# A nanobody against the transcriptional regulator WhiB

A tryptophan in a loop of WhiB offers a broad aromatic surface to the nanobody studied here, in a site that mixes hydrophobic and charged residues. Every structure and binding outcome below is computed, with nothing measured experimentally.

Target: MFTEELRVRDPWKQYANCLGVDPDLFFPERGASTKEAKRVCGACVVRSECLEYALANGEKFGIWGGMSERERRRVRRERAEARREASESATA

Starting nanobody: QVQLQESGGGLVQAGGSLRLTCALSERIFDDYSMGWFRQPPGKEREFVASLRGSIDRTHYTDSVKGRFTISRDNAENTLYLQMNSLKTEDTAVYYCAATDPFSRFREEYVKYWGQGTQVTVSS

Modelled complex:
């Protein structure tokens, strides 16, 4: 019954650098600095996985993978534009 | 889908103890921070205790410190809240909750809720 595939849904979460840090750092009040949170994320070996998780789930708050909500919104827009261009090429 | 099911609530006299259990339908405390909220009669739901991810870091609201203990059993895939020295003000519906391990353990960030179990403390 117990296999690694069945036991672990998001195995990267266990390696996140922020687990030992107060989560309030990554959920700053509006206008507060994000510099320290981004520094912690910058040292995280699973930064890319964390960002992709947040993008896929549409996370609207907090610093994920070193990116603010505003930065993640820009990434989603850029990817949506790229998908439209690829789809138009495949359809044509 | 993660599903949470509370049990162990009931009626107890002040000074007594109860142990709440939260069964998870899927494995893995390592993927979530888990905890308990409660809603007293006629009041807003409030934080009680949390257990953060794989690092076993616990937090308690001040009114329950020293009386309540949150713990988990990975083999049974369950979360516990041991409630000792119960007071009438501990009367509430108790909810099991799960958030991402990186998030604040606050109501607005909860991804999965249990249905609630009633705890009633009589004097």
């Amino acid at each position: 019954m117990f296999t690694e595939e069945l036991r672990v849904r998001d195995p990267w979460k266990q390696y996140a650098n922020c687990l030992g840090v107060d989560p309030d750092l990554f959920f700053p009040e509006r206008g507060a600095s994000t510099k320290e949170a981004k520094r912690v994320c910058g040292a995280c070996v699973v930064r890319s996985e964390c960002l992709e998780y947040a993008l896929a789930n549409g996370e609207k708050f907090g610093i994920w993978g070193g990116m603010s909500e505003r930065e993640r919104r820009r990434v989603r827009r850029e990817r949506a534009e790229a998908r439209r261009e690829a789809s138009e090429s495949a359809t044509a | 889908q993660v599903q949470l099911q509370e049990s162990g609530g009931g009626l107890v006299q002040a000074g007594g103890s109860l142990r709440l259990t939260c069964a998870l339908s899927e494995r893995i405390f390592d993927d979530y921070s888990m905890g308990w909220f409660r809603q007293p009669p006629g009041k807003e739901r409030e934080f009680v205790a949390s257990l953060r991810g794989s690092i076993d870091r616990t937090h308690y609201t001040d009114s329950v410190k020293g009386r309540f203990t949150i713990s988990r059993d990975n083999a049974e895939n369950t979360l516990y809240l041991q409630m000792n020295s119960l007071k009438t003000e501990d009367t509430a519906v108790y909810y099991c909750a799960a958030t991402d391990p990186f998030s604040r353990f606050r109501e607005e960030y909860v991804k999965y809720w249990g249905q609630g179990t009633q705890v009633t403390v009589s004097s």

Numbering runs sequentially along each chain, without an antibody scheme. Substitutions are always in the nanobody, and each variant is built on and compared with the incumbent, the best design so far.

## I55L

Q: I55 in CDR2 only grazes target L19. What does leucine change?

A: Predicted affinity holds roughly level, and the starting design stays. Leucine also just brushes L19, so branching probably matters little here.

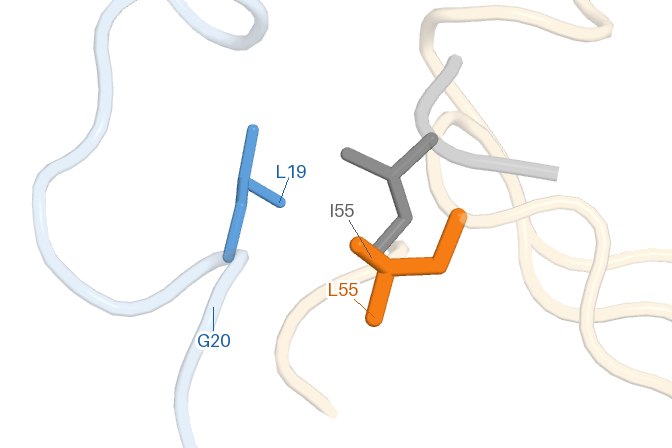
I55L beside target L19 and G20, with the old side chain gray, the new one orange and target residues blue. In every panel, a dashed line is a polar contact in that particular model; the discussion ignores those that don't recur across predictions.

## E26F/R27Y/R104G

Q: In CDR1, E26 pairs with target R9 and R27 touches target L6. In CDR3, R104 contacts target P23 and F27 and pairs with target D24. What follows from replacing them together?

A: The modelled interface deteriorates, and no reliable pose emerges. Removing charge partners for R9 and D24 may be responsible, but no substitution is isolated.

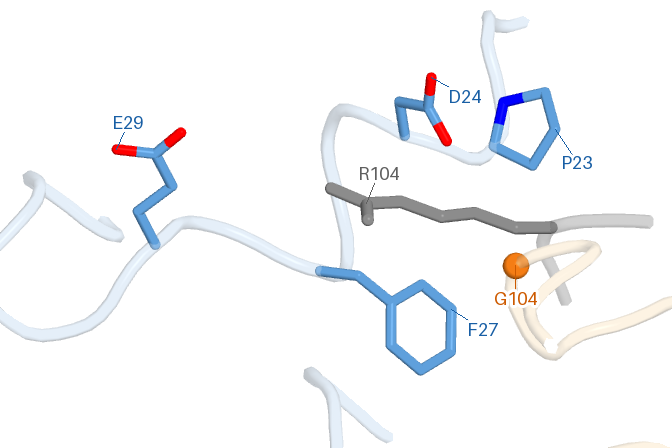
R104G near target P23, D24 and F27.

## R57D/S103I/R104T

Q: R57 in CDR2 has no stable partner, S103 in CDR3 touches target F27, and R104 pairs with target D24. How does this combination fare?

A: Computed binding goes down, and the placement is uncertain. Threonine cannot keep the salt bridge, though any of these substitutions could contribute.

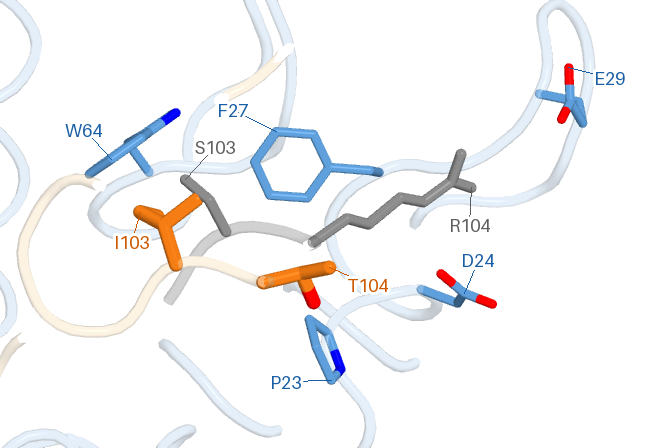
R104T/S103I overlaid on the incumbent's pose, near target D24, F27 and W64.

## Y32W/R52K/F102Y

Q: Y32 in CDR1 skims target R9, and R52 in CDR2 hydrogen-bonds to the backbone of target C18 and V21. F102 in CDR3 nestles among target W12, K13, A16, C18, L19 and W64. What do similar side chains do?

A: The variant is inferior by the score and lacks a dependable pose. Tyrosine's hydroxyl may suit the largely hydrophobic pocket poorly, or lysine may miss arginine's hydrogen bonds.

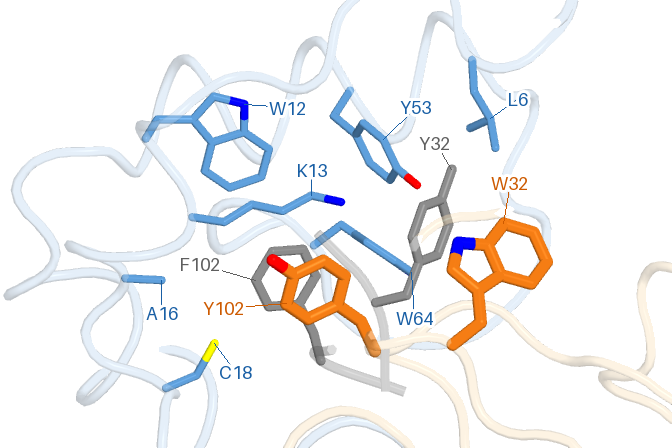
F102Y/Y32W with target L6, W12, K13 and W64.

## D100S

Q: D100 in CDR3 pairs with target K13, hydrogen-bonds to target Y53 and touches target W64, but lies near the like-charged target E59. What does serine do?

A: Predicted affinity falls, with no trustworthy pose. The carboxylate's favorable contacts apparently outweigh any repulsion.

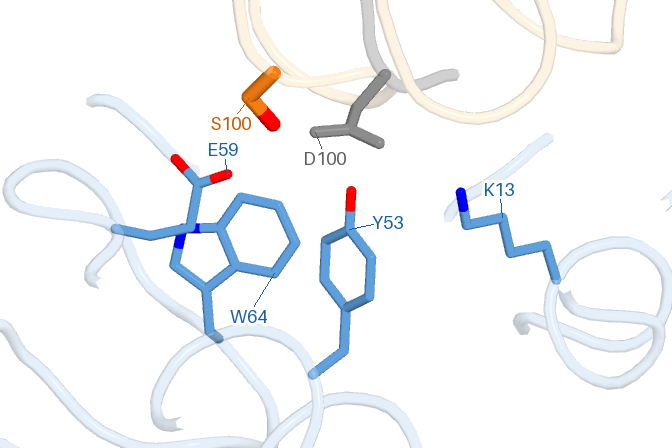
D100S among target K13, Y53, E59 and W64.

## S103I/R104T

Q: S103 and R104 both meet target F27, and R104 pairs with target D24. What happens when they change without R57D?

A: This pair is predicted to diminish binding, and the pose is unresolved. R57D is therefore not needed to explain the earlier decline. The starting design remains the incumbent.

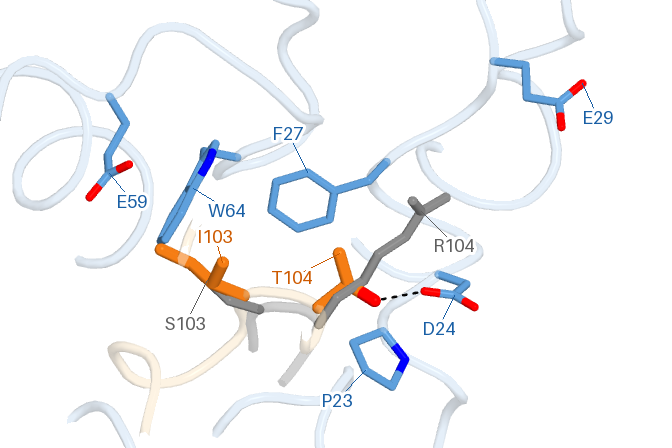
R104T/S103I near target D24, F27 and W64.

## S54L/R104T

Q: S54 in CDR2 hardly reaches target L19, while R104 lies along target P23, D24 and F27. What do leucine and threonine bring?

A: Predicted affinity rises sharply, making this the incumbent. L54 contacts target V8, K13 and L19, while T104 keeps those neighbors of R104 and hydrogen-bonds to D24. The pose shifts, and nanobody D31 replaces D100 as K13's charge partner. Added hydrophobic burial plausibly helps, although the substitutions share the credit.

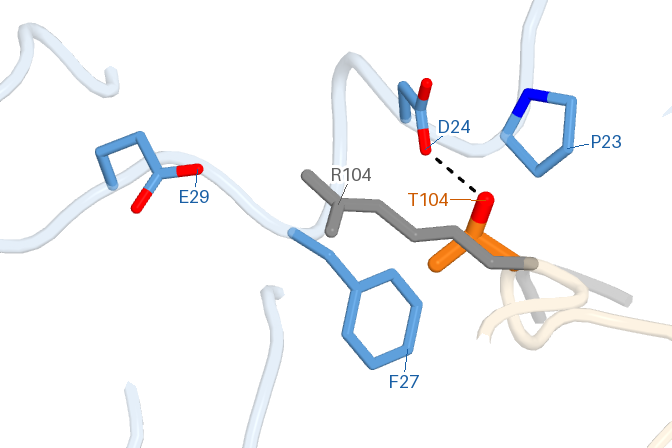
R104T beside target P23, D24 and F27.

## E26D

Q: E26 forms a salt bridge with target R9. What does a shorter acid do?

A: The modelled interface improves, and D26 is carried forward. The bridge persists, while nanobody R52 gains hydrogen bonds to the backbone of target L19 and V21. The shorter link may seat the nanobody more snugly.

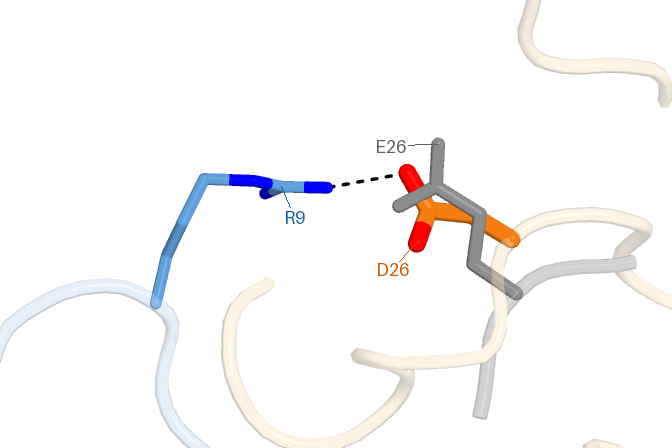
E26D with target R9.

## R27E/D30L/F102I

Q: R27 and D30 in CDR1 hydrogen-bond with target R7, and F102 fills the pocket by target W12 and W64. How do these substitutions fare?

A: Computed binding drops steeply, leaving no credible pose. Isoleucine may underfill the pocket, but the CDR1 changes could also be responsible.

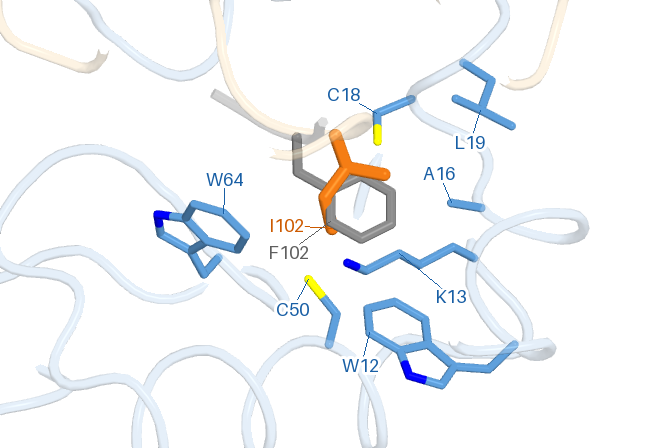
F102I among target W12, A16, L19 and W64.

## P101I/S103I/E107P

Q: In CDR3, P101 and E107 lack stable partners, and S103 touches target F27. What results from remodelling this loop?

A: The variant is superior by the score and becomes the incumbent. I101 meets target L19, I103 spans target F27 and W64, and P107 makes no lasting contact. Nanobody R106 gains a salt bridge with target E29. Better hydrophobic coverage or a stiffer loop may explain the gain. S103I and R104T, unfavorable together earlier, now coexist, suggesting that context matters.

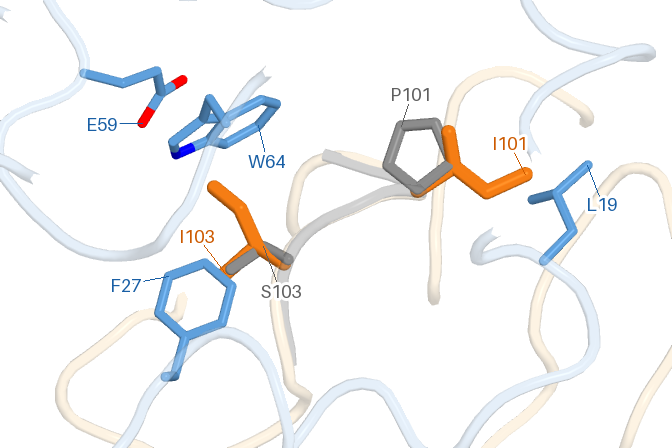
S103I/P101I near target L19, F27 and W64.

## I103Y

Q: I103 rests against target F27 and W64. What does tyrosine do there?

A: Predicted affinity falls. Y103 adds a hydrogen bond to target E59, but nanobody D100 and F102 no longer press against target Y53. The larger ring probably displaces its neighbors.

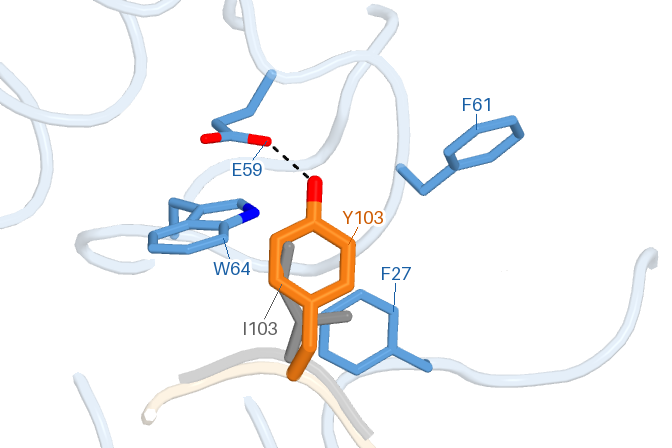
I103Y with target F27, E59 and W64.

## L54G/I103T

Q: L54 contacts target V8 and Q14, and I103 covers target F27 and W64. What do smaller residues do?

A: The modelled interface deteriorates badly. T103 keeps its partners, but G54 has no steady contact, and nanobody D26 switches from target R9 to R7. Lost hydrophobic surface at either position is a likely cause.

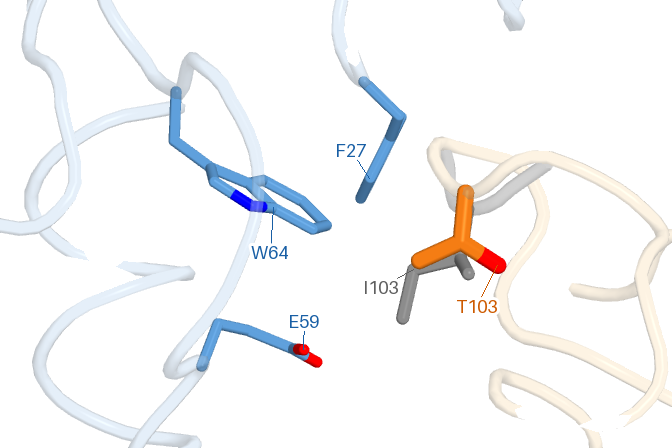
I103T near target F27, E59 and W64.

## L54I

Q: L54 leans on target V8 and Q14. How does its isomer compare?

A: Computed binding is essentially unchanged, so leucine stays. I54 also reaches target K13 and L19, suggesting that hydrophobic bulk counts more than exact shape.

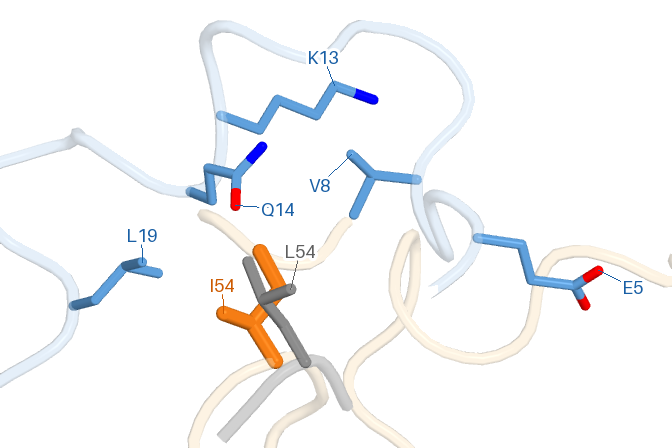
L54I among target V8, K13, Q14 and L19.

## I28N/F102L

Q: I28 in CDR1 lies against target V8 and R9, and F102 occupies the pocket by target W64. What do asparagine and leucine do?

A: Together they are predicted to diminish binding. N28 merely brushes target R7. L102 retains target W12, K13 and W64 but loses A16, C18, L19 and Y53. Either loss of packing could account for the decline.

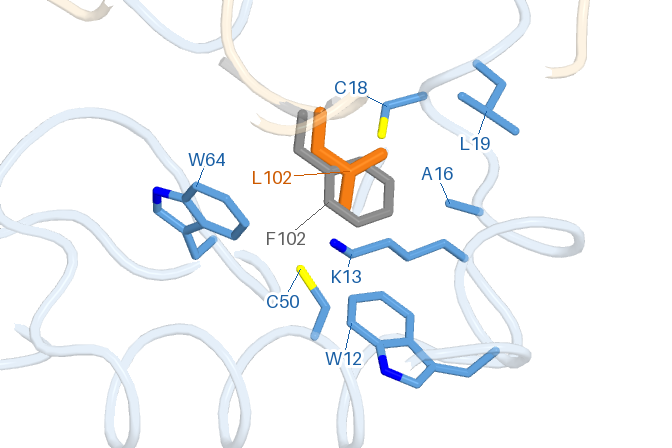
L102 replacing F102 (F102L) among target W12, A16, C18 and W64.

## Y109I

Q: Y109 in CDR3 meets target F27 and F61. What does an aliphatic side chain do?

A: Predicted affinity falls sharply. I109 reaches only F27, and nanobody F102 loses target Y53. The ring's reach across both phenylalanines seems important.

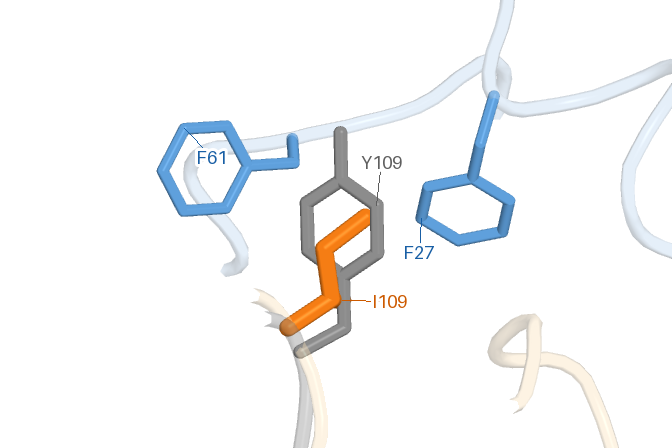
Y109I beside target F27 and F61.

## L54S/T104R

Q: L54 contacts target V8 and Q14, and T104 hydrogen-bonds to target D24. What does restoring the original residues do?

A: The variant is far inferior by the score. R104 regains its salt bridge but misses target P23, S54 only skims target L19, and nanobody D31 loses its bonds to target R9. The restored bridge apparently cannot offset these losses.

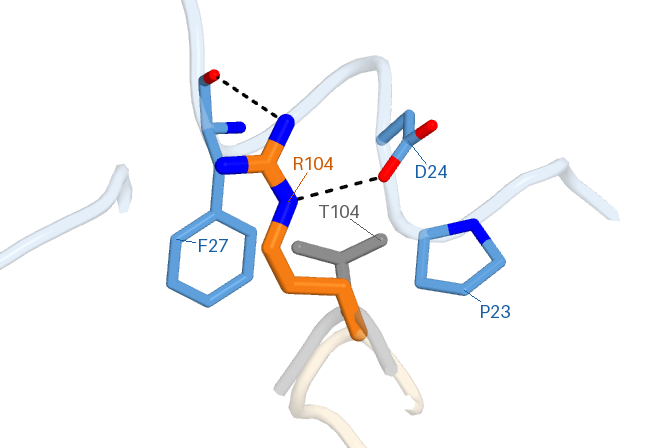
T104R near target P23, D24 and F27.

## What the target wants

The best design carries E26D/S54L/P101I/S103I/R104T/E107P. It has a confidently modelled interface and far higher predicted affinity than the start.

Final nanobody: QVQLQESGGGLVQAGGSLRLTCALSDRIFDDYSMGWFRQPPGKEREFVASLRGLIDRTHYTDSVKGRFTISRDNAENTLYLQMNSLKTEDTAVYYCAATDIFITFRPEYVKYWGQGTQVTVSS

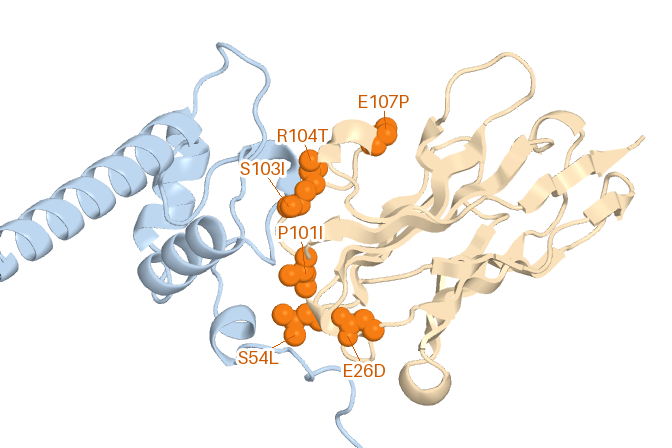
The final complex, with target pale blue, nanobody pale orange and substituted side chains as orange spheres.

The predictions favor a hydrophobic CDR3: F102 in the pocket by target W12 and W64, I101 against target L19, I103 across target F27 and W64, and Y109 over target F27 and F61. Support for F102 and I101 comes only from combined substitutions. In CDR2, position 54 suits leucine or isoleucine near target V8.

Around this core, the favored design places acidic D26 and D31 against target R9, R52 along the target backbone, D100 by target Y53, and T104 by target D24. Nanobody R106 and K111 meet the target's acidic D24, E29 and E59.

The predictions discourage serine at 100, tyrosine at 103, isoleucine at 109 and, less certainly, shrinking 54 or 102. An added hydrogen bond or salt bridge does not appear to repay lost packing.